The target is a DUF961 domain-containing protein from Eubacteriales.

Target sequence: MSKLVGFRRFTSKKNGKDYCVAEVVTPFNQRELNAGAVGSKTEQVFMPENQYDLLKTSDIGKELQFDYELSGGRAYLVNVTVK

Starting minibinder: GNFILNREMKEEIISTLRELRRRGLIDEFIRFYQFFKSRAQGAAAQNPEPPALLTEAIEEMRREVRILLREAQ

The predicted pose of the binder on its target:
Amino acid sequence: MSKLVGFRRFTSKKNGKDYCVAEVVTPFNQRELNAGAVGSKTEQVFMPENQYDLLKTSDIGKELQFDYELSGGRAYLVNVTVK
Amino acid sequence: GNFILNREMKEEIISTLRELRRRGLIDEFIRFYQFFKSRAQGAAAQNPEPPALLTEAIEEMRREVRILLREAQ
């Protein structure tokens, strides 16, 4: 369960392309909690190219669903849904 | 999962991320980062005592993303 806490667009100076990155928090698993972790871990998730405009300010705090496609043993993020 | 990481592989992953970023191959950087982060996080979640190397790799990959974002502004 990943909760949206921020997002931003950025342009890479190396290639001039725009990207979108989401900042999410995900609960520590039980083993991490037993080892002394508190709260949630943070992650950065790069949005699929066709979804750079998906996230809105009103989505802060909402759960995100990530859909991965397996190809050749690799997992690629192909869709994000705001719940 | 059967993702097994040794120190040489971890160093190669990080070196590859740095090279992709330096060359401006940002789409490749993102795919590489998200693939290996997902594999490492899945392996760590499945292991009652994940090797410290997995946690280290995840944190170093996150650092490379922060550098990417800092350079882009």

All structures and binding effects here were computed, and none was tested experimentally.

## Design 1: F35Y

The predicted affinity of the F35Y variant came out about even with the starting design. On binder helix 2, either ring rested against target Arg74, so the added hydroxyl apparently offered little. Binder Tyr33 lost its hydrogen bond to the backbone of target Gln44. The starting design remained the current lead.

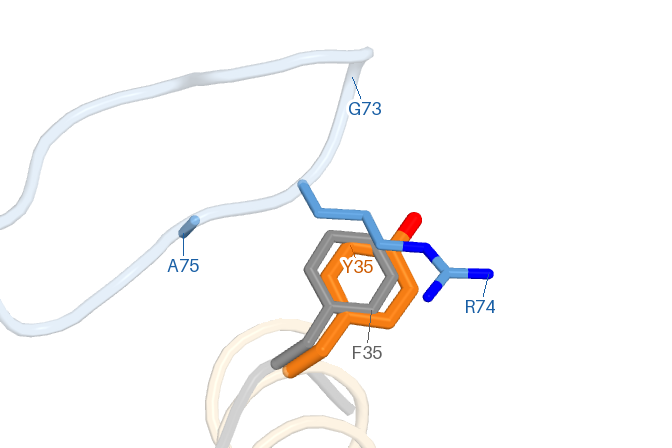
F35Y, with the old side chain gray, the new one orange, and target Gly73, Arg74 and Ala75 blue. Throughout, dashed lines are the polar contacts of just the one model drawn; the text follows the consensus of the predictions, so the two can differ.

## Design 2: I30M and E71T

With I30M and E71T, predicted binding was greatly diminished. Binder Ile30 had sat against target Tyr19 and Phe46, while binder Glu71, on helix 3, only grazed target Lys13 and Lys14. The variant could not be placed reliably. Flexible methionine may suit that aromatic patch less well than branched isoleucine, but neither mutation was tried alone.

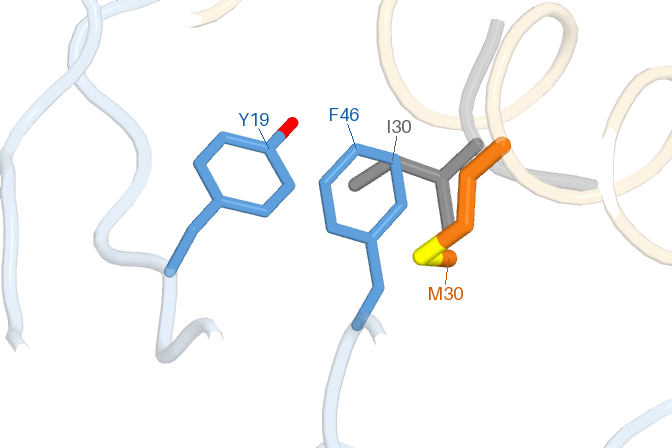
I30M beside target Tyr19 and Phe46.

## Design 3: F35G and I67K

My read on the F35G and I67K model: probably a loss in affinity. Glycine removed the ring that met target Arg74, whereas binder Ile67 had made no consistent contact. No convincing binding mode emerged. Glycine may have loosened helix 2, though the lysine could share the blame.

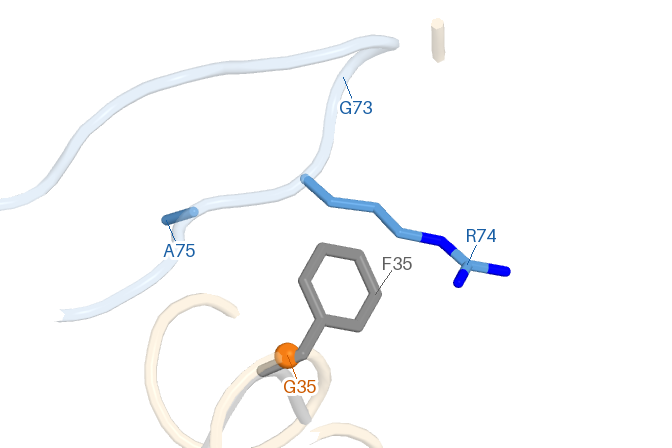
F35G overlaid on the earlier pose, near target Gly73, Arg74 and Ala75.

## Design 4: G1Q, F35S, K37S and N47D

Carrying G1Q, F35S, K37S and N47D, the binder was predicted to be far weaker than the current lead. Its Gly1 had no regular partner, but Phe35 had touched target Arg74. Binder Lys37 had hydrogen-bonded to the backbone of target Gln44, and the backbone of binder Asn47 to target Arg31. The serines may have been too short to reach, but with no dependable pose the cause stayed open.

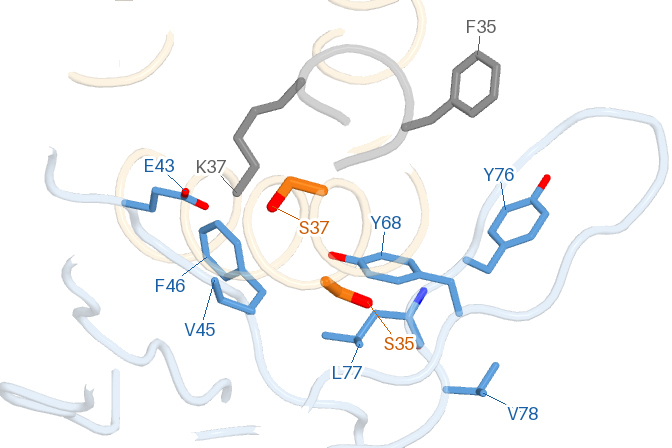
K37S and F35S overlaid on the earlier pose, with target residues including Glu43, Phe46 and Tyr68.

## Design 5: K37R and L68F

Checked in silico, K37R with L68F looked like a major downgrade. The mutations replaced the lysine bonded to target Gln44 and the helix 3 leucine lying against target Phe10. Both kept their chemical class but grew bulkier, so crowding is plausible, although the complex was too uncertain to show it.

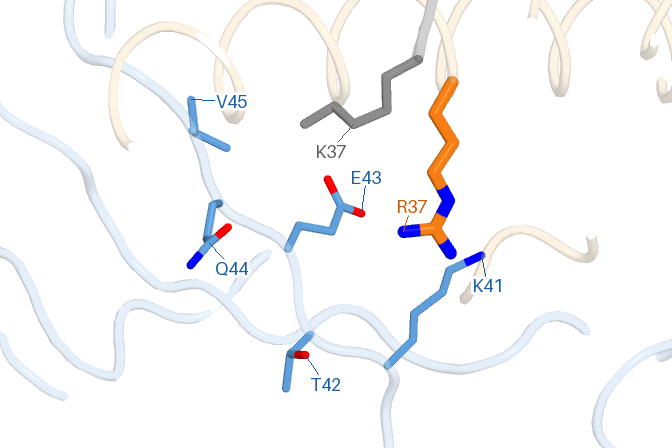
K37R overlaid on the earlier pose, beside target Lys41 through Val45.

## Design 6: Q46A and L69I

The modeled affinity of the Q46A and L69I variant came out ahead, and it became the current lead. Binder Gln46 had only brushed target Arg31, and alanine made no lasting contact. Binder Leu69 had touched target Arg8, Phe10 and Val21; isoleucine kept the last two and traded Arg8 for Gln44 and Phe46. Its branching may fit this largely hydrophobic strand surface better, though its effect was not isolated.

Elsewhere, binder Gln34 and Lys37 gained hydrogen bonds to the target's Leu77 backbone and Tyr68, respectively. On the other hand, a few helix 2 contacts disappeared, and binder Asp27 approached the similarly charged target Glu49.

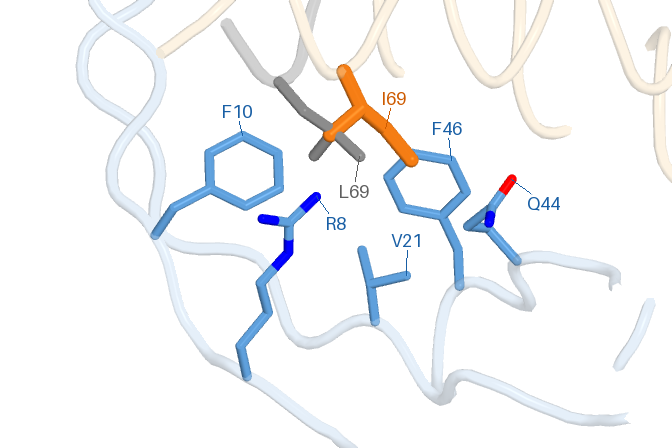
L69I among target Arg8, Phe10, Val21, Gln44 and Phe46.

## Design 7: F35A

With F35A alone, computed binding was sharply diminished. In the current lead, binder Phe35 lay against target Ala75, and trimming it to a methyl left no trustworthy pose. The ring seemed to matter in this sequence.

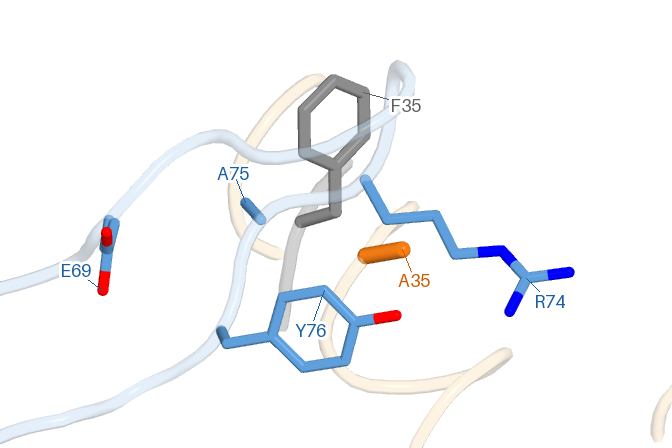
F35A near target Glu69, Arg74, Ala75 and Tyr76.

## Design 8: K37I and I69N

My read on the K37I and I69N prediction: probably a large loss in affinity. Binder Lys37 had formed a salt bridge with target Glu43 and a hydrogen bond with target Tyr68, neither of which an isoleucine side chain can make. Asparagine put a polar amide where binder Ile69 had met target Phe10, Val21 and Phe46. Either mismatch could explain why no clear complex formed.

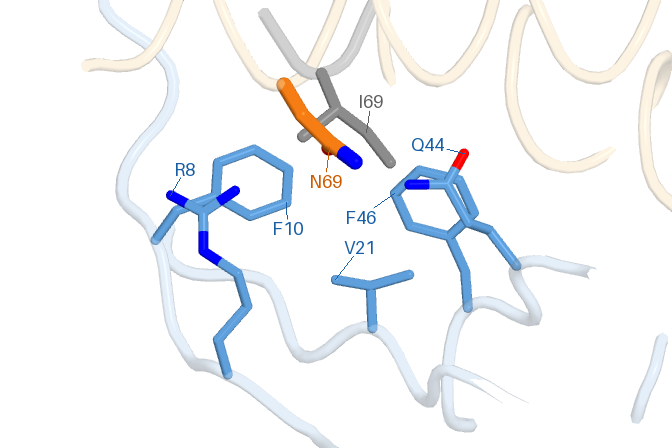
I69N among target Arg8, Phe10, Val21, Gln44 and Phe46.

## Design 9: S38P

Carrying S38P, the binder was predicted to be much weaker than the current lead. Binder Ser38 had rested against target Tyr68, and the variant found no well-defined placement. Proline lacks a backbone amide hydrogen and can bend a helix, which this version of helix 2 may not have accommodated.

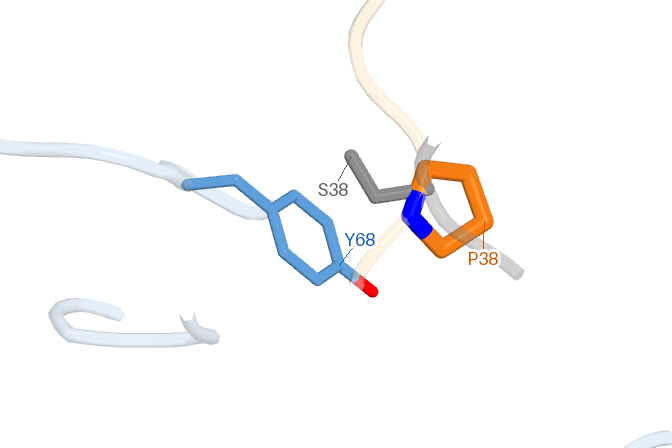
S38P overlaid on the earlier pose, beside target Tyr68.

## Design 10: F35A, R39L, E49N and A72I

In silico, combining F35A, R39L, E49N and A72I looked like an upgrade, and all four were carried forward. Near the end of helix 3, binder Ile72 kept alanine's backbone hydrogen bond with target Lys13, added one to target Ser12, and nestled against target Phe10 and Lys14. Binder Gln41 also gained a hydrogen bond to target Glu43.

The other mutations offered little directly. Binder Ala35 hardly reached target Ala75, binder position 39 still had no steady partner, and binder Asn49 lost the backbone bond that glutamate had made to target Arg31. The larger hydrophobic side chain at 72 is a tempting explanation, but it was not isolated, and the contacts did not show why F35A was now tolerated.

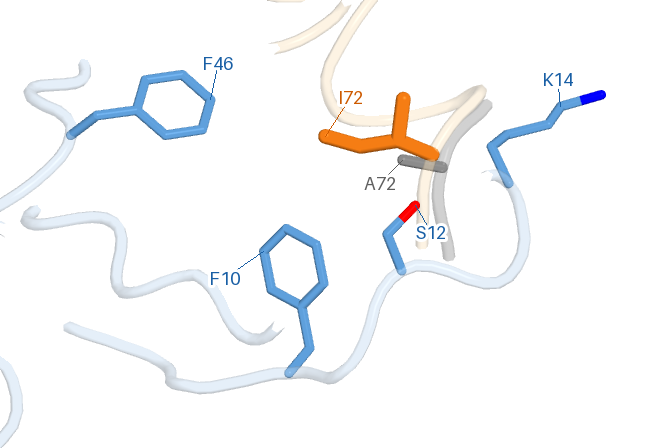
A72I beside target Phe10, Ser12, Lys14 and Phe46.

## Design 11: P50E

With P50E, modeled binding was diminished. This binder loop proline had leaned on target Asn29 and Arg31. Glutamate kept the backbone bond to Arg31 but replaced the packing with a hydrogen bond to Asn29. Binder Arg62 and Arg66 lost hydrogen bonds to the target's Thr42 and Gln44 strand, though Arg62 gained a salt bridge with target Glu43. Proline's rigidity may help position helix 3.

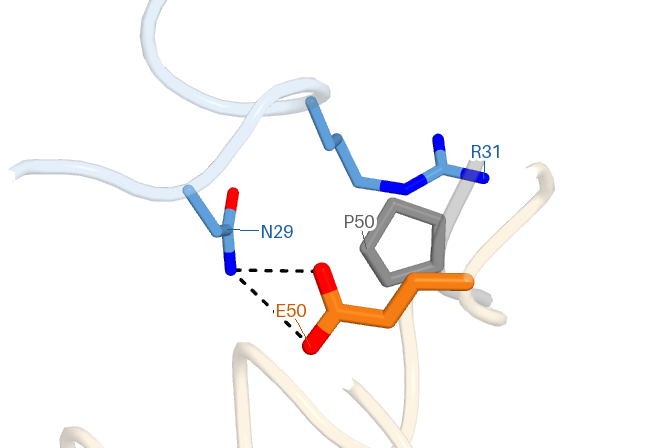
P50E beside target Asn29 and Arg31.

## Design 12: K37E

My read on the K37E model: probably a steep loss in affinity. The salt bridge to target Glu43 gave way to two neighboring negative charges. Binder Gln41 also lost its bond to Glu43, and binder Gln34 let go of target Phe46. Repulsion likely disturbed this stretch of helix 2.

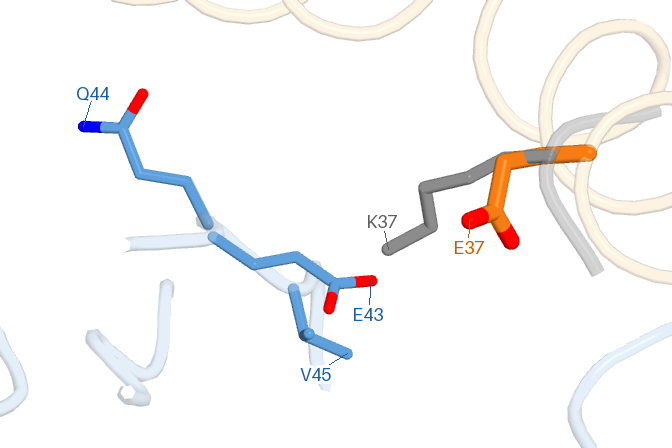
K37E beside target Glu43, Gln44 and Val45.

## Design 13: T55I

Carrying T55I, the binder was expected to be weaker than the current lead. Thr55, on binder helix 3, had sat against target Glu32, whereas isoleucine only skimmed target Asn29, Arg31 and Glu32. Binder Ala52 lost contact with target Arg31, and binder Glu59 lost its salt bridge with target Lys41. A larger, greasier group probably suited this polar patch poorly.

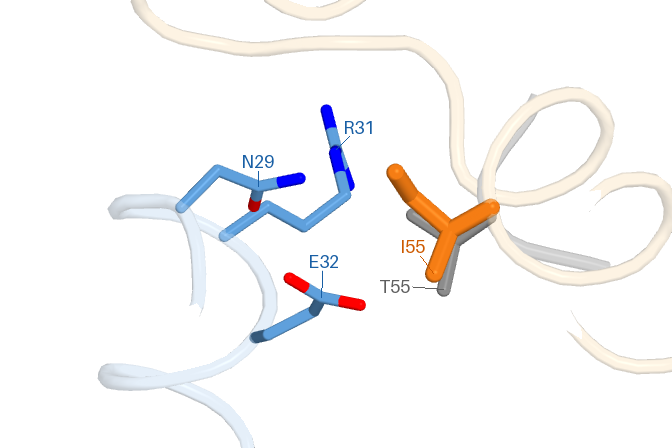
T55I near target Asn29, Arg31 and Glu32.

## Design 14: A35Y and I72A

Checked computationally, A35Y with I72A looked like a severe downgrade. Binder Tyr35 reached target Arg74 and Ala75, improving on alanine's marginal contact. Binder Ala72 still touched target Phe10, but gave up the packing on target Lys14 and the hydrogen bond to target Ser12. Losing isoleucine may have been the main cost, although a ring at 35 might also have stopped suiting this sequence.

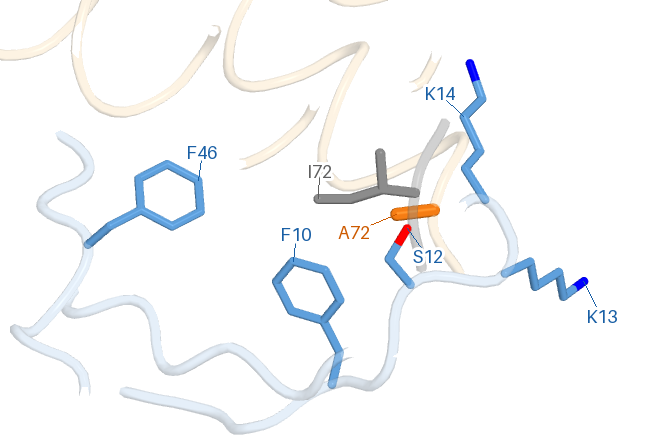
I72A near target Phe10, Ser12, Lys13, Lys14 and Phe46.

## Design 15: R62Q and R66N

The predicted affinity of the R62Q and R66N variant came out behind the current lead. Both helix 3 arginines had hydrogen-bonded to target Thr42, and the second also to target Gln44. Binder Gln62 bonded to target Glu43 instead, while binder Asn66 scarcely reached Gln44. The shorter, neutral side chains apparently could not maintain that network.

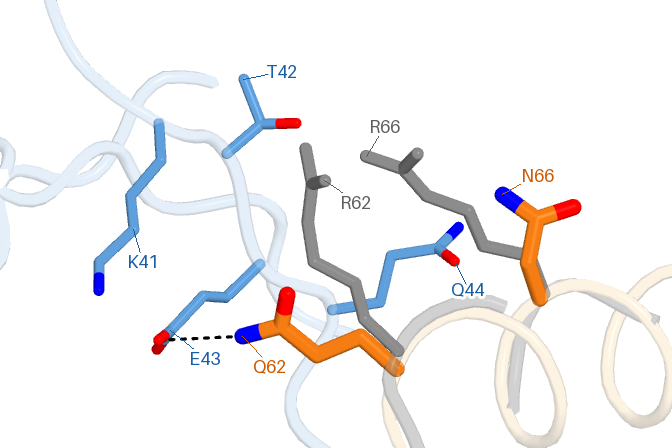
R62Q and R66N along target Lys41, Thr42, Glu43 and Gln44.

## Design 16: S38P

With S38P on the current lead, predicted binding was greatly enhanced, and the mutation was kept. Proline lay against target Tyr68 just as serine had, and the new contacts appeared nearby. Binder Ala35 formed a backbone-to-backbone hydrogen bond with target Ala75, and binder Leu39 settled against target Arg74 and Ala75. Binder Thr55 lost its contact with target Glu32.

Only the four mutations of design 10 separated this variant from design 9, where proline fared badly. Perhaps it reshaped helix 2 in a way that paid off only with a small residue at 35 and a hydrophobic one at 39.

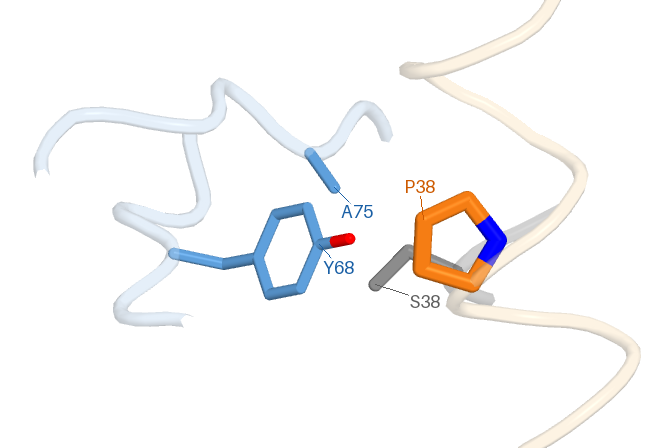
S38P beside target Tyr68 and Ala75.

## What the predictions favor

Design 16 was the best overall, predicted to bind far better than the start. It carried F35A, S38P, R39L, Q46A, E49N, L69I and A72I.

Final sequence: GNFILNREMKEEIISTLRELRRRGLIDEFIRFYQAFKPLAQGAAAANPNPPALLTEAIEEMRREVRILIREIQ

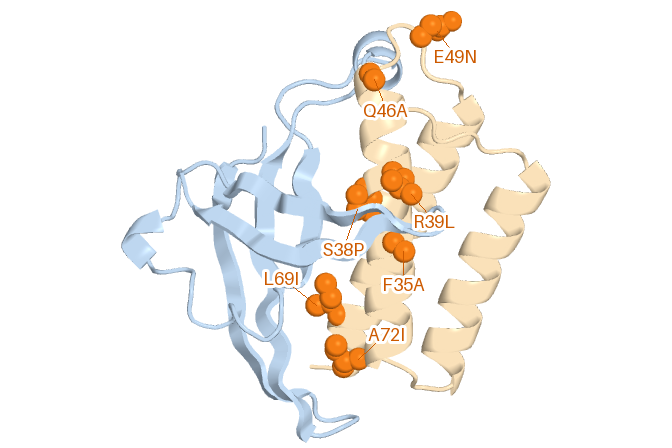
The final complex, with the target pale blue, the binder pale orange, and side chains that differ from the start as orange spheres.

The predictions favor branched hydrophobic side chains at binder positions 30, 69 and 72, covering target Phe10, Tyr19, Val21 and Phe46. Along the target strand from Lys41 to Gln44, they favor complementary charges and long hydrogen-bond donors: binder Lys37 opposite target Glu43, and binder Arg62 and Arg66 reaching target Thr42. Near target Arg31, they favor keeping binder Pro50 and the small, polar Thr55. Against target Tyr68, Arg74 and Ala75, they favor binder Ala35, Pro38 and Leu39 together.

In the binder, the models argue against an acid at 37 or 50, a larger hydrophobic residue at 55, and shortening both arginines. They also caution against transferring Ala35 or Pro38 alone, since each was predicted to be very damaging in an earlier sequence.